# Editing a nanobody against a fungal protein

The target was a fungal N-terminal domain-containing protein from Aspergillaceae.

Target sequence: MESEVTNEPQIDYNEVLVHISTNLTNALNTYGSSSAQYQTVLEILKDCLRQIDRARNQVAQNLDPDTLSVALGFLEIGK

Starting nanobody, numbered sequentially along the chain: QVQLVESGGGLVQAGGSLRLSCAASGFTFSNYNMAWFRRAPGKEREFVAAINSVLRSTFYTDSVKGRFTISRDHAKNTVSLQMNSLRPEDTAVYYCAASDQYRFFPELADYWGQGTRVTVSA

This is the structural model for those sequences.
């Protein structure tokens, strides 16, 4: 039996990104992209992406590319 | 049965400090994001600070960055707001709020406290 050693609790970034994206869609539709409400959730998305960037390779390999693509799309709104 | 009880408000001179506390009960504290909002006289309630459970990150509105610090104590089921370098424009009723760990939109928090008054005199 091969053992997989993880010394830290793992965040399910796929699940988190799905929820952040849902929150951003709702805030965009309700308040618009320039609202404080939308911008607050956008900062949370940016923080999540920074955590993913700092995480070990196994996190990056396990990201669902469709989920990531949807989330990244919010960074282009209002450019 | 859910309760959020704020304390620590009061009158303080500009440049002073206060520490607000929010005692939480009636829900699984680790499954909730905690936030502070404030309402100044004649103004809309505004976001101040939040601590996100899943991401383990803190967020602040620009006007308080570097002056306010949000923290949580899981053993005591409390969230705190350390407010330093207070200004008269920080005068407001401060509210503790709790949201499900996946609700990242703090204006739609599930639970709200009654508020604690902070007055900062010139």
């Amino acid at each position: 039996m091969e053992s997989e050693v993880t010394n830290e609790p793992q965040i399910d970034y796929n699940e988190v990104l799905v929820h952040i994206s849902t929150n951003l869609t709702n805030a965009l539709n309700t308040y618009g992209s320039s609202s404080a409400q939308y911008q607050t959730v956008l900062e949370i998305l940016k923080d999540c992406l920074r955590q993913i960037d700092r995480a070990r390779n196994q996190v990056a390999q396990n990201l669902d590319p469709d989920t990531l693509s949807v989330a990244l799309g919010f960074l282009e709104i209002g450019k | 049965q859910v309760q959020l009880v704020e304390s620590g408000g009061g009158l303080v001179q500009a440049g002073g400090s206060l520490r607000l506390s929010c005692a939480a009960s009636g829900f699984t504290f680790s499954n909730y994001n905690m936030a502070w909002f404030r309402r100044a006289p004649g103004k809309e309630r505004e976001f101040v600070a939040a601590i996100n459970s899943v991401l383990r990150s803190t967020f602040y509105t620009d006007s308080v960055k570097g002056r306010f610090t949000i923290s949580r104590d899981h053993a005591k089921n409390t969230v705190s707001l350390q407010m330093n370098s207070l200004r008269p424009e920080d005068t407001a009723v401060y509210y503790c709020a709790a949201s499900d760990q996946y609700r990242f939109f703090p204006e739609l928090a599930d639970y709200w406290g009654q508020g604690t008054r902070v007055t900062v005199s010139a």

All structures and binding effects here are computed estimates that experiments would need to confirm.

## Step 1: Phe104Tyr, Phe105Asn and Pro106Phe

In the binder's CDR3 loop, Phe104 lay against target His19, Ile20, Asn23 and Ile44, Phe105 against Tyr31, Gln37 and Val41, and Pro106 against Thr40. The triple variant was predicted to bind better and was kept.

Tyr104 retained its partners, Asn105 held only its backbone hydrogen bond to target Asn23, and Phe106 reached Ile44. Elsewhere, binder Arg56 gained a salt bridge to target Glu8. Covering hydrophobic Ile44 may have helped, though no edit was isolated.

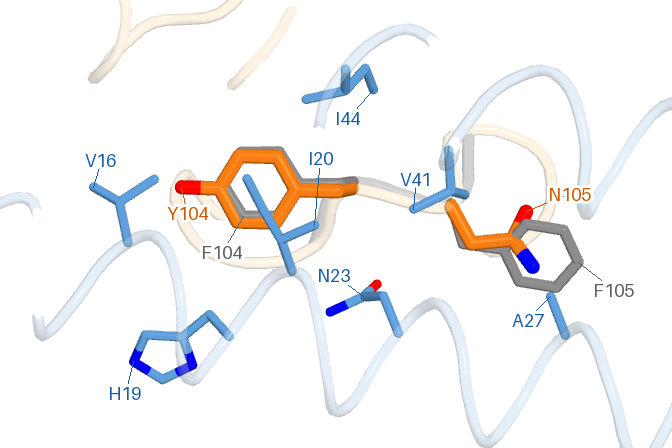
Phe104Tyr and Phe105Asn, with old side chains gray, new ones orange, and target residues including His19 and Asn23 blue. In every panel, a dashed line is a polar contact in that particular model; some don't hold up in repeat predictions, and the text doesn't count them.

## Step 2: Arg103Val

Binder Arg103 only grazed target Asn23. Predicted engagement intensified with valine, and the edit was carried forward.

Val103 made equally little contact, while neighboring Asn105 gained packing against target Gln37. The benefit may have come indirectly, through loop shape.

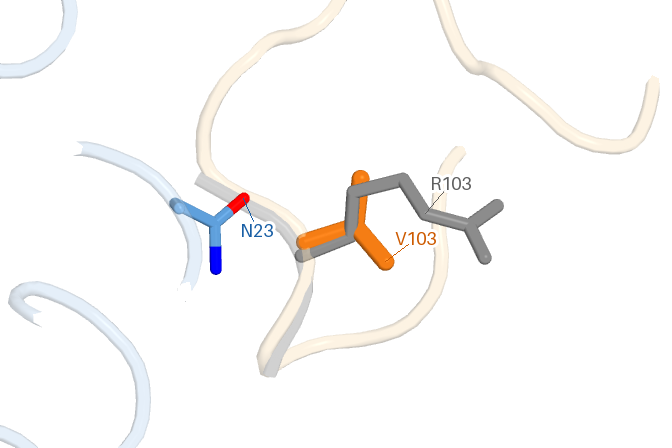
Arg103Val beside target Asn23.

## Step 3: Val103Leu and Asn105Leu

Binder Val103 brushed target Asn23, while Asn105 bonded to that residue through its backbone and touched target Gln37. Judged against the best design so far, the pair greatly diminished predicted binding.

No reliable pose emerged, so contacts could not show which leucine was responsible.

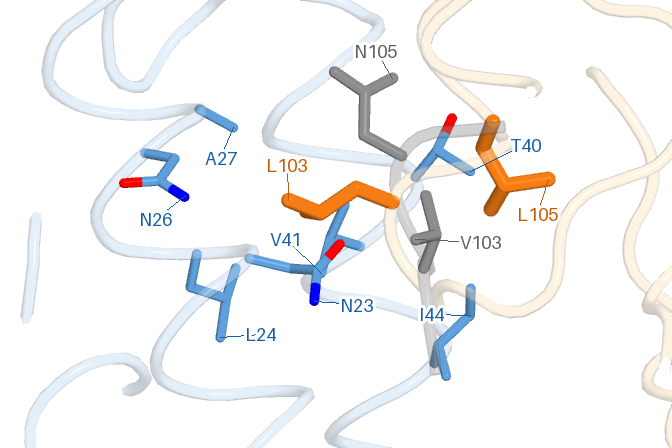
Val103Leu and Asn105Leu laid onto the earlier pose, near target Asn23, Ala27 and Val41.

## Step 4: Val54Ile, Tyr102Ile and Tyr104His

Val54, in the binder's CDR2 loop, skimmed target Ile11 and Val16. Binder Tyr102 hydrogen-bonded to target Glu15, and Tyr104 nestled among His19, Ile20, Asn23, Val41 and Ile44. In the modelled complex, this variant bound far less favorably than the best design so far.

Its placement was uncertain. A smaller, more polar histidine may have suited the hydrophobic patch poorly, but the other edits could also have contributed.

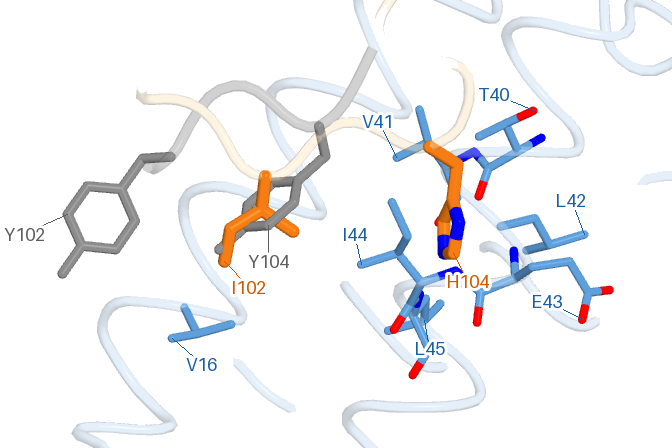
Tyr104His and Tyr102Ile overlaid on the earlier pose, with target Val16, Val41 and Ile44.

## Step 5: Arg56Lys, Ser57Trp and Phe59Trp

In CDR2, Arg56 paired with target Glu8, Ser57 hydrogen-bonded to Asp47, and Phe59 rested on Glu43, Ile44 and Asp47. With these edits made, the binder was expected to bind far worse.

It could not be placed with confidence. Two bulky tryptophans may have crowded the target helix.

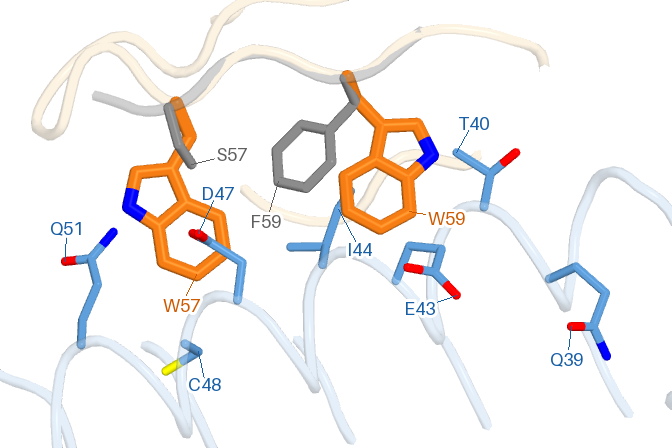
Ser57Trp and Phe59Trp laid onto the earlier pose, beside target Glu43, Ile44 and Asp47.

## Step 6: Val103Ile

Binder Val103 had only a glancing contact with target Asn23, and isoleucine added a single carbon. The verdict: predicted binding was far worse.

Ile103 hardly met the target, but binder Tyr102 left target Glu15 for Ile20 and Ile44, and Arg56 lost its hydrogen bond to the target's Pro9 backbone. This suggested that a small edit had shifted the whole binding arrangement.

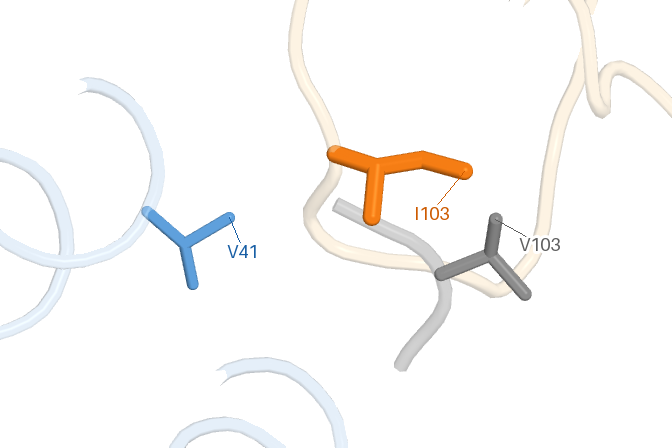
Val103Ile near target Val41, with the old binder laid onto the new pose.

## Step 7: Tyr104Phe

This edit removed the hydroxyl from binder Tyr104, which sat among target His19, Ile20, Asn23, Val41 and Ile44. Computed engagement persisted essentially unchanged, and tyrosine stayed.

Phenylalanine kept every contact, implying that the ring mattered more than its hydroxyl.

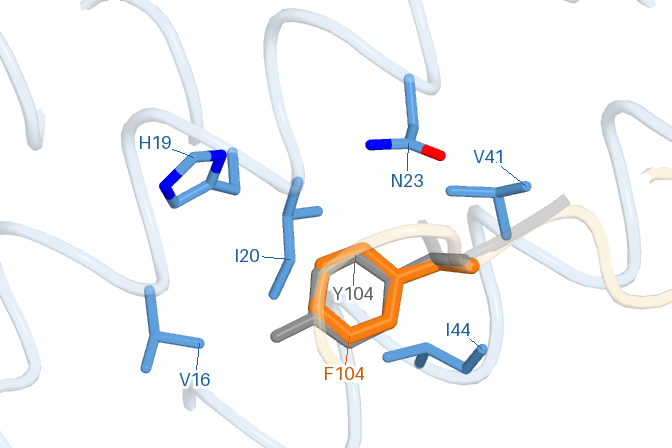
Tyr104Phe among target His19, Ile20, Asn23 and Ile44.

## Step 8: Arg56Met and Phe59Asn

Binder Arg56 held target Glu8 and the Pro9 backbone, while Phe59 covered Glu43, Ile44 and Asp47. Relative to the best design so far, the edits conferred much weaker predicted binding.

No dependable pose was found. Losing the positive charge, the aromatic surface or both was a plausible cause.

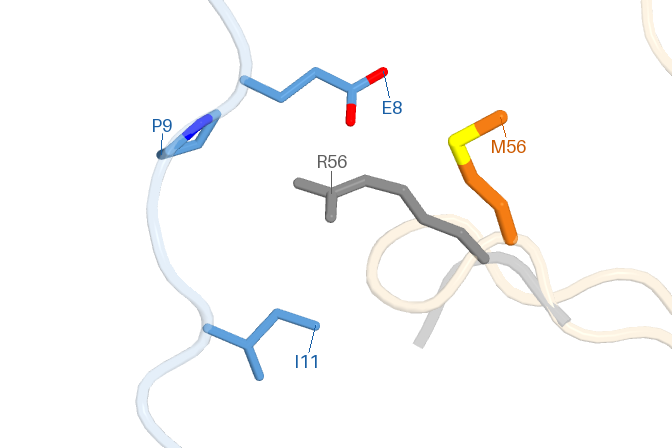
Arg56Met overlaid on the earlier pose, near target Glu8, Pro9 and Ile11.

## Step 9: Val103Asn and Glu107Asp

Binder Val103 lightly touched target Asn23, and Glu107 hydrogen-bonded to target Gln37. In the modelled complex, the variant bound more favorably, becoming the best design so far.

Asn103 remained peripheral, and the shorter Asp107 touched Gln37 without the hydrogen bond. Binder Asn105 now packed against target Asn23 and bonded to its backbone. The loop may have settled better, though neither edit could be credited alone.

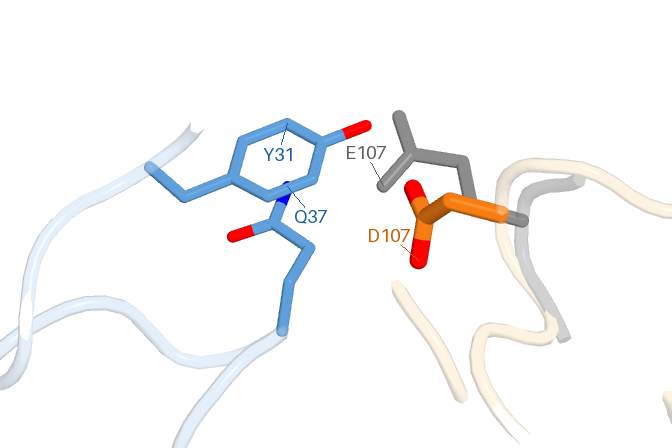
Glu107Asp beside target Tyr31 and Gln37.

## Step 10: Gln101Glu, Asn105Arg and Phe106Val

Binder Gln101 had no lasting target contact, Asn105 held target Asn23, and Phe106 covered Thr40 and Ile44. With these substitutions, the binder was predicted to bind worse.

Arg105 reached target Ala27 and Val41 but lost the hydrogen bond to Asn23, while Val106 merely brushed Thr40. The lost bond and ring packing probably outweighed the gains.

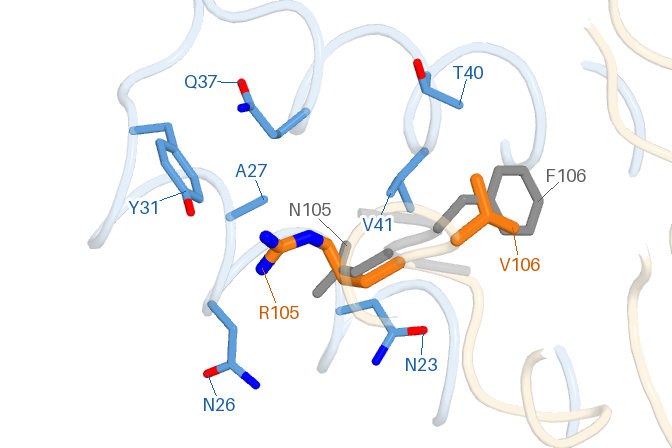
Asn105Arg and Phe106Val with target Asn23, Ala27, Thr40 and Val41.

## Step 11: Tyr102Thr

Binder Tyr102 leaned on target Glu15 and His19, hydrogen-bonding to the former. The threonine variant came out about the same in predicted binding and was not adopted.

Thr102 lost Glu15 but kept His19, and both its backbone and binder Asn105 gained hydrogen bonds to target Asn23, possibly compensating.

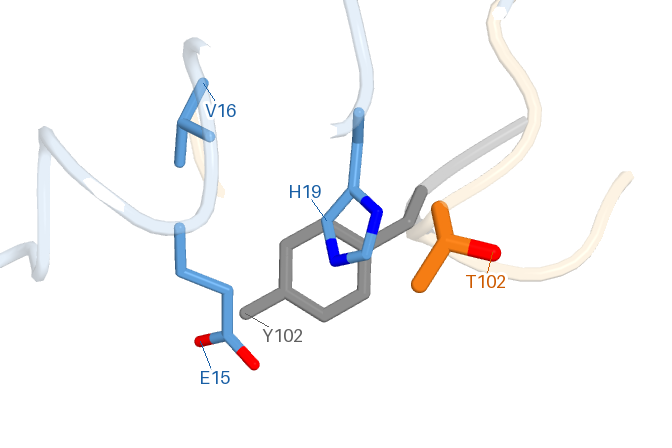
Tyr102Thr near target Glu15, Val16 and His19.

## Step 12: Tyr102His

Histidine replaced the same binder tyrosine, which contacted target Glu15 and His19. Predicted engagement held roughly steady, so Tyr102 remained.

His102 kept only the His19 packing. With no replacement bond appearing, the link to Glu15 seemed dispensable.

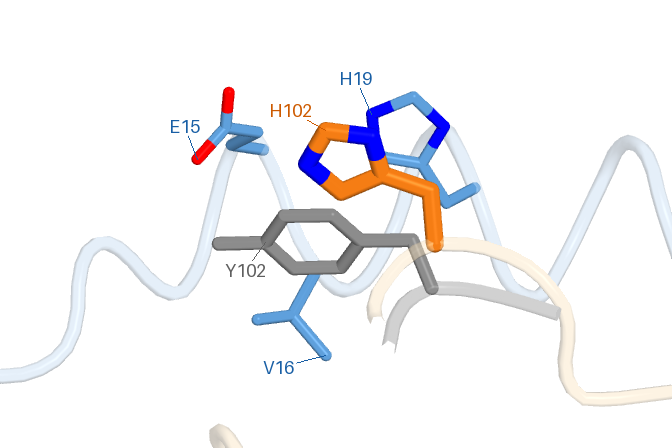
Tyr102His near target Glu15, Val16 and His19.

## Step 13: Ser57Tyr

The binder's small Ser57 hydrogen-bonded to target Asp47. Judged against the best design so far, tyrosine sharply diminished computed binding.

Tyr57 lay against target Ile44 and Asp47 without that bond, while binder Phe59 lost both those partners and Phe106 lost target Thr40. The new ring apparently displaced a useful neighbor.

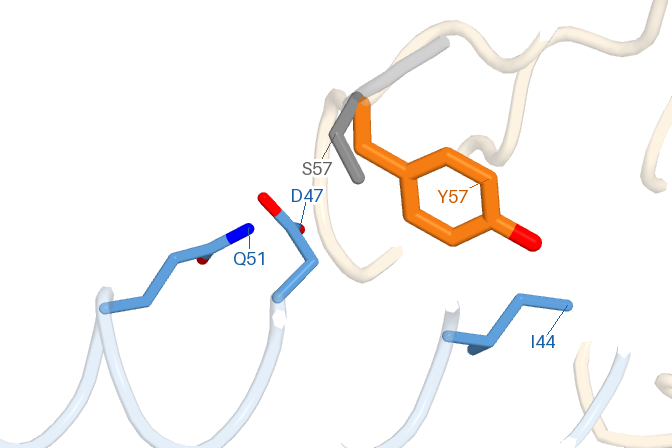
Ser57Tyr beside target Ile44, Asp47 and Gln51.

## Step 14: Asn103Leu

Binder Asn103 made only slight contact with target Asn23. The leucine variant was modelled as binding far less favorably than the best design so far.

It had no trustworthy pose to explain why. Since isoleucine also fared badly here, whereas arginine had allowed a complex, larger hydrophobic side chains may have disturbed the loop.

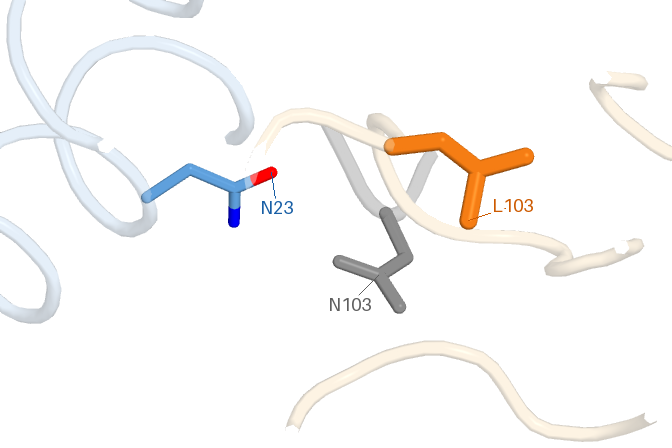
Asn103Leu laid onto the earlier pose, beside target Asn23.

## Step 15: Val54Phe, Leu55Ile and Tyr104Ile

Binder Val54 touched target Ile11, Leu55 met Val16 and Cys48, and Tyr104 occupied the patch around Ile20 and Ile44. Once edited, the binder was expected to bind far worse.

Its position on the target was unresolved. Removing the ring at 104 may have cost packing, although reshaping CDR2 could also have hurt.

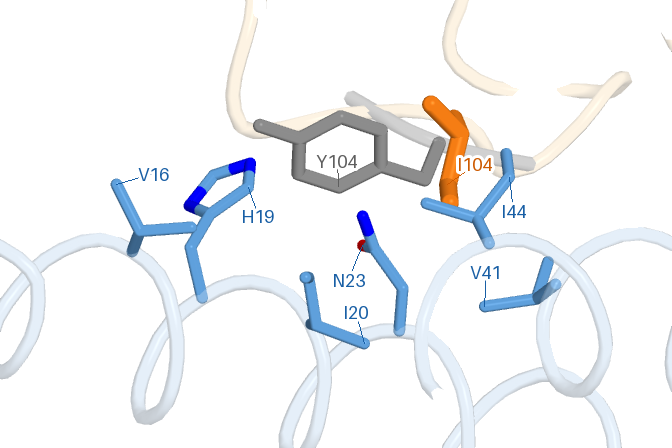
Tyr104Ile with target His19, Ile20, Asn23 and Ile44.

## Step 16: Asn52Asp, Tyr104Phe and Asn105Val

Binder Asn52 grazed target Ile44, Tyr104 contacted His19, Ile20, Asn23 and Ile44, and Asn105 held Asn23. The upshot was about the same predicted binding, and the edits were not kept.

Asp52 made no stable contact, Phe104 retained all but His19, and Val105 bonded to Asn23 through its own backbone. Such a bond needs no polar side chain, which may explain why valine was tolerated.

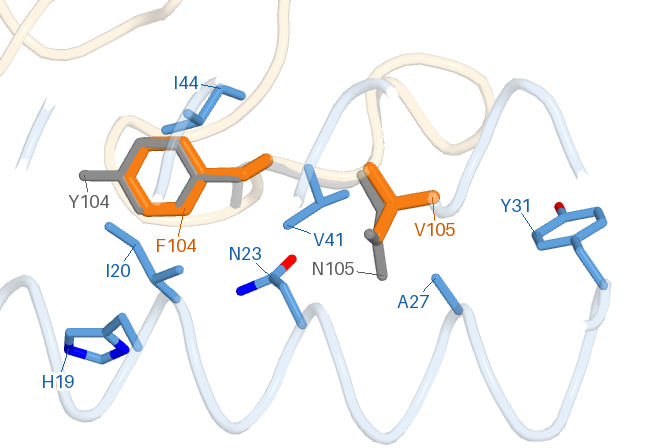
Tyr104Phe and Asn105Val among target Ile20, Asn23, Ala27 and Ile44.

## Step 17: Val54Ile, Gln101Gly and Tyr104Trp

Binder Val54 rested on target Ile11, Gln101 had no regular partner, and Tyr104 lay against Ile20, Ile44 and their neighbors. Modelled engagement was largely unchanged, and the variant was set aside.

Trp104 reached target Val16 and kept the backbone bond to Asn23, while binder Phe106 lost Ile44. Ile54 made only light contacts and Gly101 no steady ones. Gains and losses may have balanced.

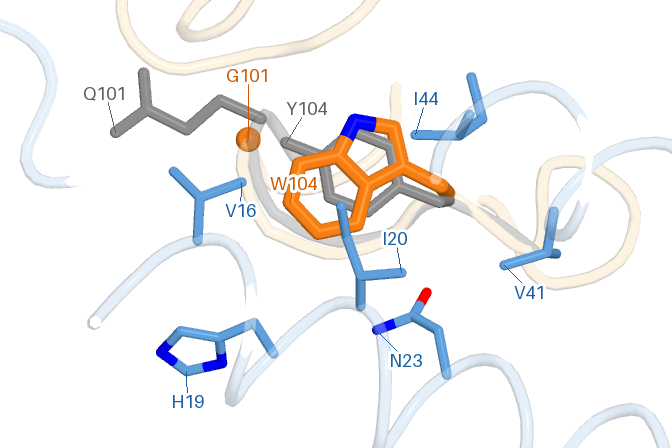
Tyr104Trp and Gln101Gly with target Val16, His19, Ile20 and Ile44.

## What this target wants from a binder

The best design overall came from step 9 and was predicted to bind far better than the start, with moderate confidence in its interface. It carried Arg103Asn, Phe104Tyr, Phe105Asn, Pro106Phe and Glu107Asp.

Final sequence: QVQLVESGGGLVQAGGSLRLSCAASGFTFSNYNMAWFRRAPGKEREFVAAINSVLRSTFYTDSVKGRFTISRDHAKNTVSLQMNSLRPEDTAVYYCAASDQYNYNFDLADYWGQGTRVTVSA

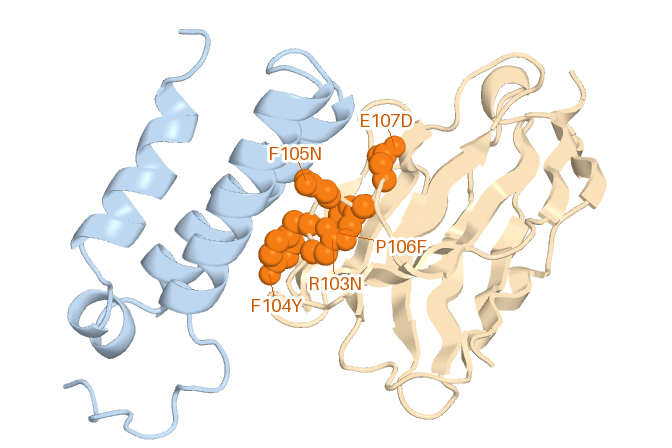
The final complex, with the target pale blue, the binder pale orange and side chains that differ from the start as orange spheres.

The predictions favored a large aromatic residue at binder position 104, against target Ile20 and Ile44, with backbone hydrogen bonding between CDR3 and target Asn23. Variants with tyrosine, phenylalanine or tryptophan there fared similarly. The favored loop also placed Phe106 over target Thr40 and Ile44 and Asp107 against Gln37, though neither was tested alone. Position 102 accepted threonine or histidine, both still touching target His19.

In CDR2, the predictions favored keeping small, polar Ser57 at target Asp47, leaving room for Phe59. Leu55 against target Val16 and Cys48 also stayed, as did Arg56, although these two and Phe59 were changed only in combinations.

The clearest things to avoid were a bulky ring at binder position 57 and leucine or isoleucine at 103, a position that scarcely touched the target yet strongly affected predicted binding.